# Mutating an antibody Fv against the KH domain of Era

The target was the KH type-2 domain of the GTPase Era from Xanthomonas oryzae pv. oryzae. The binder was an antibody Fv with a heavy chain (HC) and a light chain (LC), each numbered sequentially. All structures and changes in binding described here were computed, not measured.

Target: VREQLMRQLGEELPYATTVEIERFAEDGALLRIGAVIWVEREGQKAIVIGKGGTRLKEIGGKARLQMERLFGAKVFLETWVRVRE

Starting design: VH: QVQLLESGGKLVKPGGSLRLSCAASGFTFSRYPMIWIRQAPGKGLEWISYIDDDGSITIYADSLMGRFTISRDNAKNSLYLQMNSLRTEDTAVYYCARPGGGGDWGGSILAPLDHWGQGTLVTVSS VL: DIVMTQSPLSLPVTPGEPASISCRSSQSLEDDYDQDYLEWYLQKPGQSPQLLIYLLDIRFSGVPDRFSGSGSGTDFTLKISRVEAEDAGVYYCMQNLILPRTFGGGTKVEIK

Modelled complex:
Amino acid sequence: VREQLMRQLGEELPYATTVEIERFAEDGALLRIGAVIWVEREGQKAIVIGKGGTRLKEIGGKARLQMERLFGAKVFLETWVRVRE
Amino acid sequence: QVQLLESGGKLVKPGGSLRLSCAASGFTFSRYPMIWIRQAPGKGLEWISYIDDDGSITIYADSLMGRFTISRDNAKNSLYLQMNSLRTEDTAVYYCARPGGGGDWGGSILAPLDHWGQGTLVTVSS
Amino acid sequence: DIVMTQSPLSLPVTPGEPASISCRSSQSLEDDYDQDYLEWYLQKPGQSPQLLIYLLDIRFSGVPDRFSGSGSGTDFTLKISRVEAEDAGVYYCMQNLILPRTFGGGTKVEIK
């Protein structure tokens, strides 16, 4: 399950990045999923997030919908982008 | 427990400058982007600025006309707003807010504002 | 910018009665993936705002289930099934679809 979620998020990213699922928990009928998108350089972080967060919203929205289909439940997907050491 | 505490609000004359601070505690500040929001007396809420978790991305409302600068110091768990060329219409209570989903899991530009500070009043008047 | 319009501006309510607050956006708040990015905040007298509901209809932790959000596209509603004295304050909707994030003008709920 974790590997499938990481693959789905990775498919939406513009280059080779690492995705880690750091939270997966039920909160009533809601699934709360937290994901970290690791990039290698600061410039890549800006590209993944996009102007005003629009790119990250698109990546997250598509991934969330796929997760909802997979689990049959409403999903709150939190994503953040970090620069790898 | 998450706490956000703004400070630095005071009376300043038009054209002046002022720096606001927001002290954070009770969560991993460096994993959260931060937002400034203001509320003019008797008025509604206005989003004004965003800074991401490491400070590398900043975004401003166009209405600020480049007069404000958001910054953060993760070593001091502090968020700042430098305000220059102040105008009477900048008179407001200024809040810092944390975009997150509750708890201490980290936040994102997409998250709701799950915690707000108490606000600090800035008055711009001759 | 997305303009958020709330009605009514003031809403006196008898304790125990329902309340309904309307919020309308100048453009759809639905993304390409069927999610409406609407949030509701309450500012009690003398306090800073607090989050009630996000993603249209998800109650934030600790928010009583008498609060519910609904709507779609450009028309949204916050309902309080049985108003209590502690619910007094100004309610704001906010869109979180695009920057700048924008708030409605507020609806003042008064307990009579």

In the starting model, HC Asp52, Asp53 and Asp54 formed salt bridges with target Lys45, and HC Arg31 paired with target Glu22. CDR-H3 stretched from the target's strands, at Arg23, Arg32 and Glu78, to the Gly52–Gly53 loop and the helix carrying Leu56 and Lys57. The LC covered that helix as far as Leu65 and also reached target Leu30, Lys74 and Phe76.

## 1. LC L97A

L97A in CDR-L3 left predicted binding unchanged. Leu97 had hydrogen bonded to target Lys57 through its backbone, and alanine did the same, so the leucine side chain apparently contributed little. The starting design remained the running best.

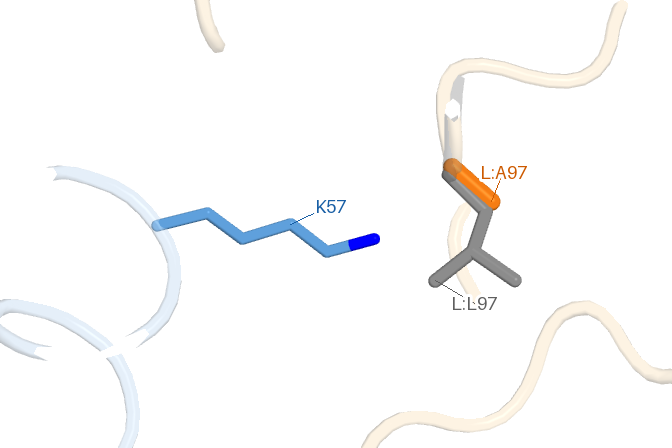
LC L97A beside target Lys57, with the old side chain in gray, the new one in orange and the target's residues in blue. The close-ups each come from a single predicted structure, whose polar contacts are dashed; the description keeps to bonds found in a majority of the models.

## 2. LC I58M

With I58M in CDR-L2, the mutant was neither a better nor a poorer predicted binder. Methionine lay against target Leu30 and Lys74 just as isoleucine had, one hydrophobic side chain standing in for another. Ile58 stayed.

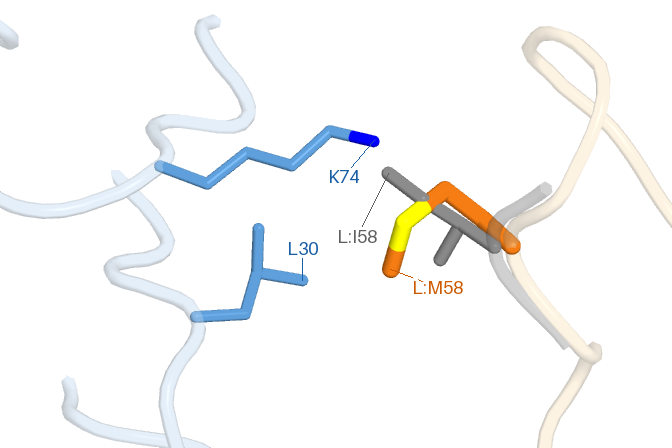
LC I58M with target Leu30 and Lys74.

## 3. HC S56Q

S56Q in CDR-H2 was expected neither to help nor to hurt. Serine had grazed target Glu42 and Lys45, and the longer glutamine only brushed Glu42. The mutation was not kept.

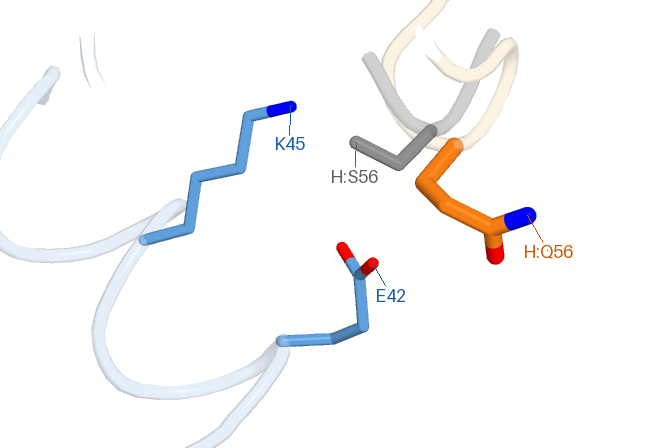
HC S56Q with target Glu42 and Lys45.

## 4. HC L110N

L110N in CDR-H3 improved predicted binding. Leucine had rested on target Leu56 and Lys57. Asparagine kept the Lys57 contact and hydrogen bonded to the backbone of target Gly53, which suggests that a small polar group suits the exposed backbone of this loop.

Elsewhere, LC Ile58 lost touch with target Leu30, and LC Arg101 came near the like charge of target Lys57. This mutant became the running best.

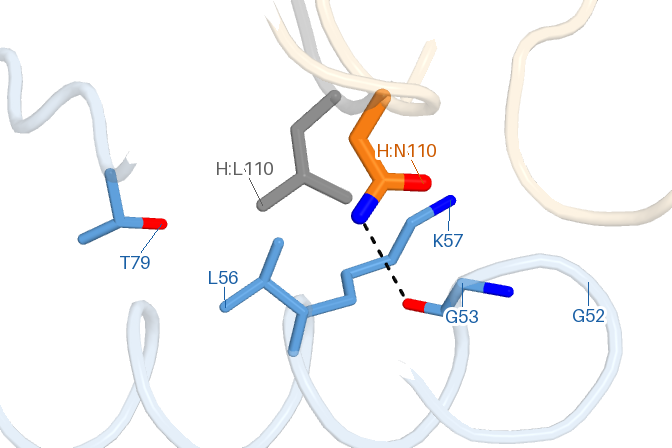
HC L110N with target Gly52, Gly53, Leu56, Lys57 and Thr79.

## 5. LC Q35K

Q35K in CDR-L1 gave a far poorer predicted binder. Glutamine had scarcely reached target Arg64, whereas lysine pressed against it and put a positive charge near both Arg64 and target Lys74. Repulsion is the likely cause, although HC contacts also shifted in both directions. Gln35 was retained.

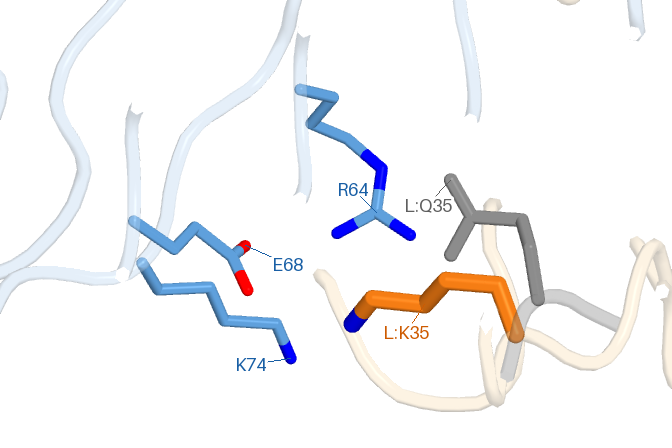
LC Q35K with target Arg64, Glu68 and Lys74.

## 6. HC S108H

The model made the S108H mutant less likely to bind. Serine, in CDR-H3, had only skimmed target Leu56, Thr79 and Trp80. Histidine packed against Leu56 and hydrogen bonded to the Thr79 backbone, but the hydrogen bonds from HC Gly101 to target Glu78 and from LC Tyr54 to target Arg32 disappeared. The ring may have been accommodated at its neighbours' expense, and it was dropped.

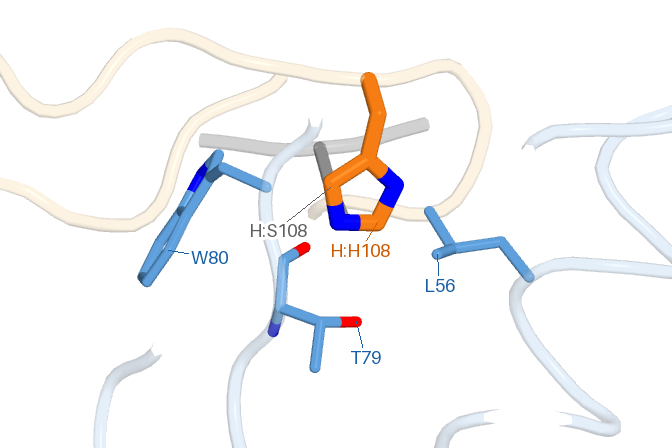
HC S108H with target Leu56, Thr79 and Trp80.

## 7. HC G107M

Predicted binding fell sharply with G107M in CDR-H3. Glycine had made only glancing contact with target Trp80, and methionine settled against target Glu78. Despite some gains elsewhere, HC Ile109 left target Gly52 and HC Asn110 lost its bond to target Gly53. A large side chain here probably displaced the loop, so Gly107 stayed.

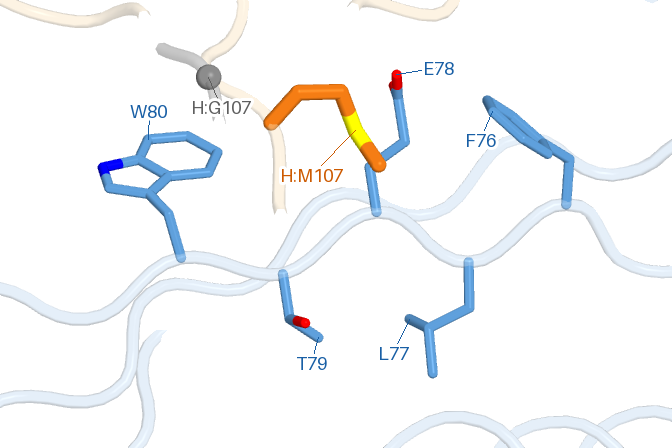
HC G107M with target Phe76, Leu77, Glu78, Thr79 and Trp80.

## 8. HC G101P and HC G107P

Together, G101P and G107P were expected to hurt badly. Gly101 had offered a backbone hydrogen bond to target Glu78, and Gly107 had sat at the edge of target Trp80. The mutant could not be placed reliably, so its contacts were unknown. Proline restricts the backbone and lacks an amide hydrogen, which may have upset CDR-H3, but neither mutation could be blamed alone. Both were discarded.

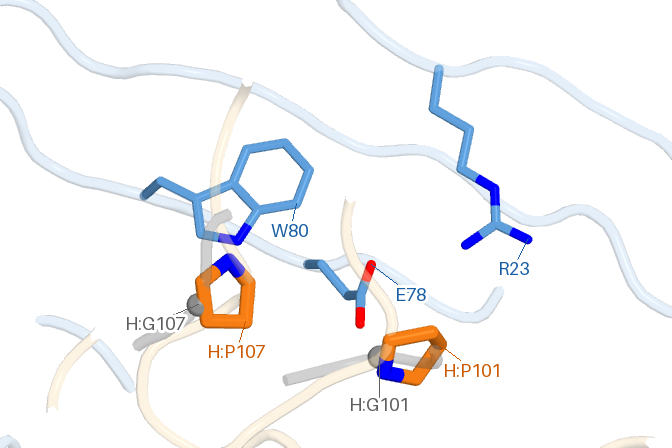
HC G101P and G107P laid onto the earlier design's pose, with target Arg23, Glu78 and Trp80.

## 9. HC G103D and LC Y37W

Combining G103D in CDR-H3 with Y37W in CDR-L1 gave a better predicted binder. Gly103 had made no lasting contact, while aspartate formed a salt bridge with target Arg23, albeit near the like charge of target Glu78. Tryptophan lay against target Lys57 as tyrosine had.

HC Trp105 also gained packing on target Gly34 and Ala35, and HC Asn110 gained a hydrogen bond to target Lys57. The salt bridge is a plausible contributor, but neither mutation was tested alone. Both joined L110N in the running best.

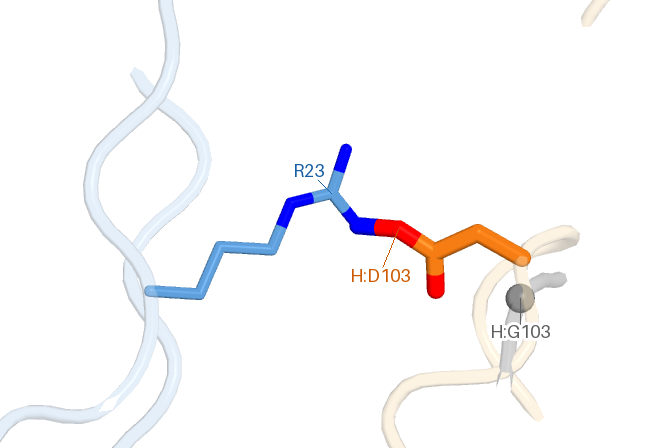
HC G103D with target Arg23.

## 10. HC R31T

R31T in CDR-H1 reduced predicted binding. Arginine had formed a salt bridge with target Glu22 and leaned on target Trp80. Threonine, short and neutral, did neither and merely brushed target Arg82. Both reach and charge appeared to matter, and Arg31 was kept.

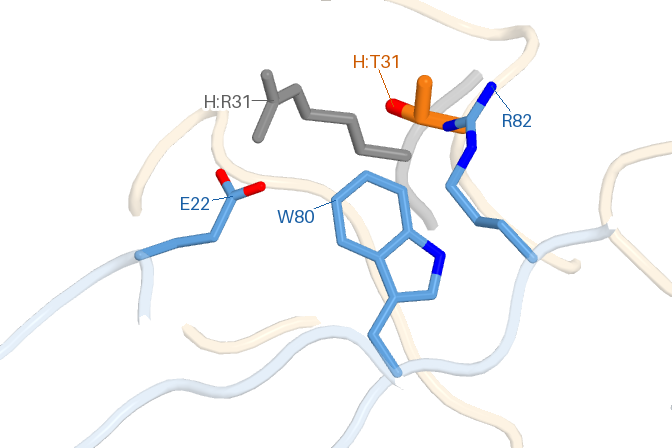
HC R31T with target Glu22, Trp80 and Arg82.

## 11. HC G101R

The G101R mutant was a poorer predicted binder. In the running best, the backbone of Gly101 hydrogen bonded to target Arg32. Arginine traded this for packing on target Phe76 and Glu78 and a salt bridge with Glu78. Meanwhile, HC Trp105 left target Ala35 and HC Asn110 lost its bond to target Lys57. The new charge pair apparently could not repay the disturbance to CDR-H3, and glycine stayed.

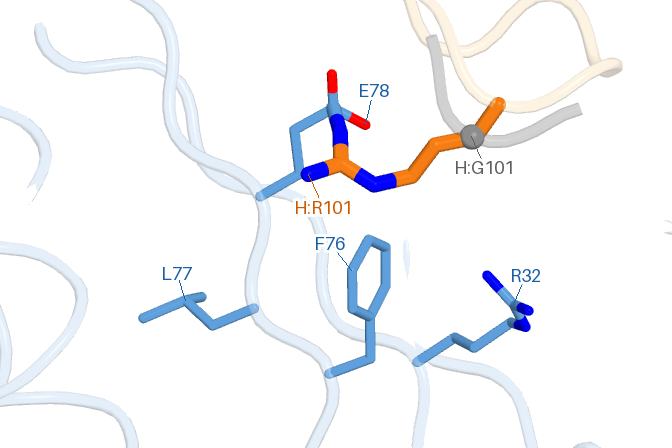
HC G101R with target Arg32, Phe76, Leu77 and Glu78.

## 12. HC N110G

N110G made binding less likely, by the model. Asparagine had hydrogen bonded to target Lys57 and the Gly53 backbone, whereas glycine held no stable contact. The earlier gain at this position therefore seemed to come from the amide, not simply from removing leucine. Asn110 remained.

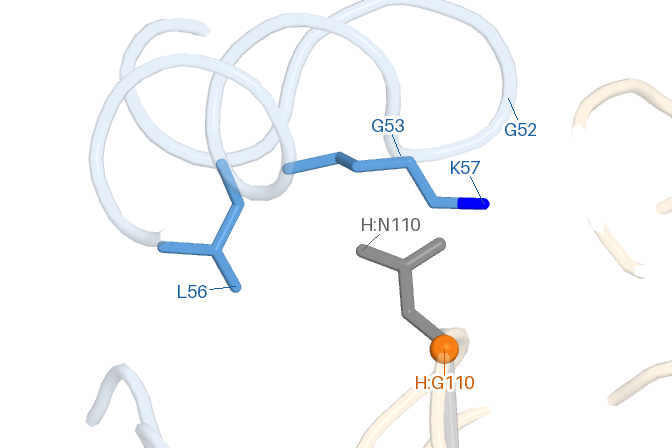
HC N110G with target Gly52, Gly53, Leu56 and Lys57.

## 13. HC S108N

Predicted binding improved with S108N. Serine had been in only faint contact with target Leu56 and Thr79. Asparagine packed against Leu56 and hydrogen bonded to both the backbone and the side chain of Thr79. Histidine had made similar contacts, but asparagine added the side-chain bond and cost none elsewhere, perhaps because it is smaller. The mutation entered the running best.

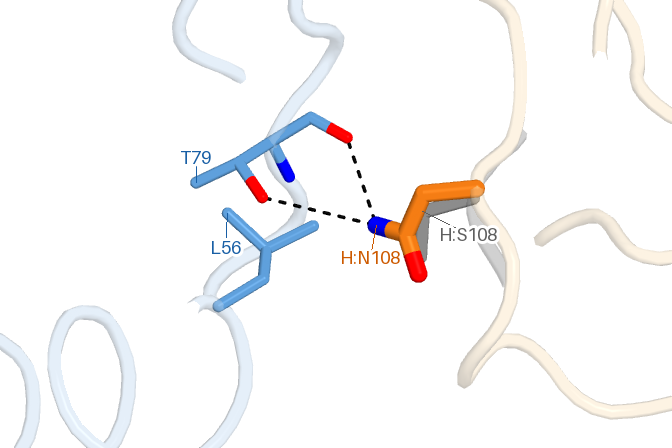
HC S108N with target Leu56 and Thr79.

## 14. HC G102P

G102P in CDR-H3 was expected to hurt. Glycine had no consistent target contact, and proline only grazed target Arg23, Arg32 and Glu78. Target Trp80 gained a backbone bond from HC Gly106 but lost its contacts with HC Arg31 and Asp53. Stiffening the loop may have shifted the HC, and the mutation was set aside.

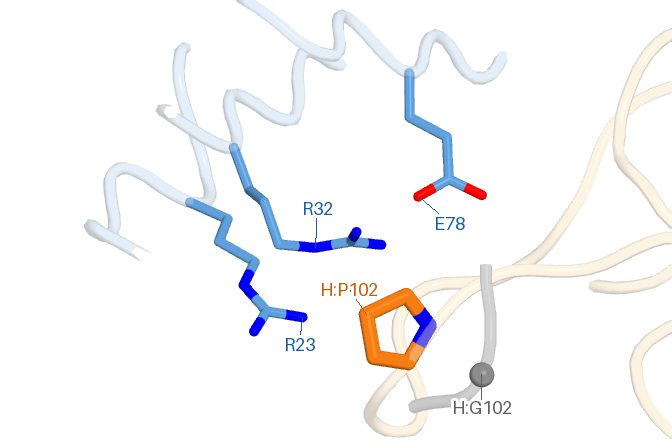
HC G102P with target Arg23, Arg32 and Glu78.

## 15. HC G102P and LC L97F

Pairing G102P with L97F also reduced predicted binding. Proline again made only marginal contacts, and target Trp80 again lost HC Arg31 and Asp53. Phe97 formed a backbone hydrogen bond to target Lys57, which leucine now hardly reached. The resemblance to the previous mutant pointed to the proline, and neither mutation was kept.

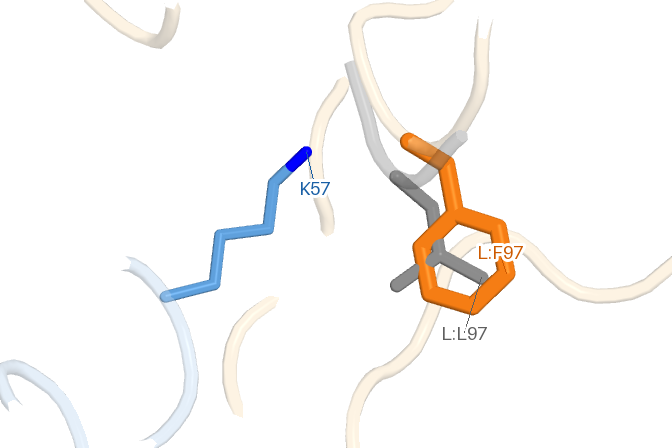
LC L97F with target Lys57, in the double mutant.

## 16. LC L97F

On its own, L97F made no appreciable difference to predicted binding. Its backbone bond to target Lys57 returned, while that from HC Asn110 to Lys57 was lost. This supported proline as the liability in the pair. The running best kept Leu97.

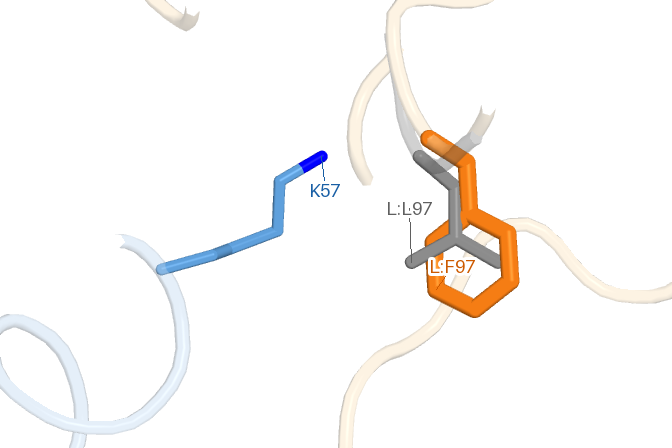
LC L97F with target Lys57, in the single mutant.

## The final design

The best design overall was mutant 13, carrying HC G103D, S108N and L110N with LC Y37W. It was a far better predicted binder than the start, though its interface was modelled with only moderate confidence.

Final design: VH: QVQLLESGGKLVKPGGSLRLSCAASGFTFSRYPMIWIRQAPGKGLEWISYIDDDGSITIYADSLMGRFTISRDNAKNSLYLQMNSLRTEDTAVYYCARPGGGDDWGGNINAPLDHWGQGTLVTVSS VL: DIVMTQSPLSLPVTPGEPASISCRSSQSLEDDYDQDWLEWYLQKPGQSPQLLIYLLDIRFSGVPDRFSGSGSGTDFTLKISRVEAEDAGVYYCMQNLILPRTFGGGTKVEIK

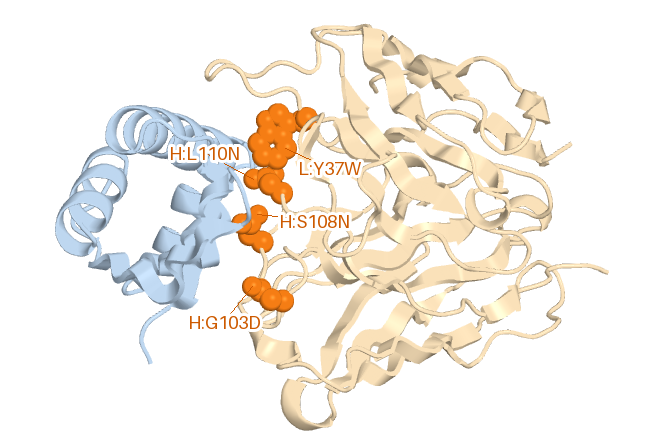
The final complex, with the target in pale blue, the binder in pale orange and the side chains that differ from the start as orange spheres.

## What this target wants

The predictions favored compact amides in CDR-H3: HC Asn108 against target Leu56 and Thr79, and HC Asn110 against target Gly53 and Lys57. They also favored a long, positive side chain at HC 31, facing target Glu22 and Trp80. HC Asp103, opposite target Arg23, and LC Trp37, on target Lys57, were supported only as a pair.

The modelled interface also rested on positions that were never varied. HC Trp105 lay across the target's strands, the CDR-H2 aspartates surrounded target Lys45, LC Tyr33 covered the helix, and LC Tyr54 and Leu55 met target Phe76. LC 58, LC 97 and HC 56 tolerated the substitutions tried without benefit.

The predictions favored keeping glycine at HC 101, 102 and 107, and avoiding histidine at HC 108 and a positive charge at LC 35, near target Arg64 and Lys74. New contacts in CDR-H3 tended to be favored when the rest of the loop kept its hold on the target.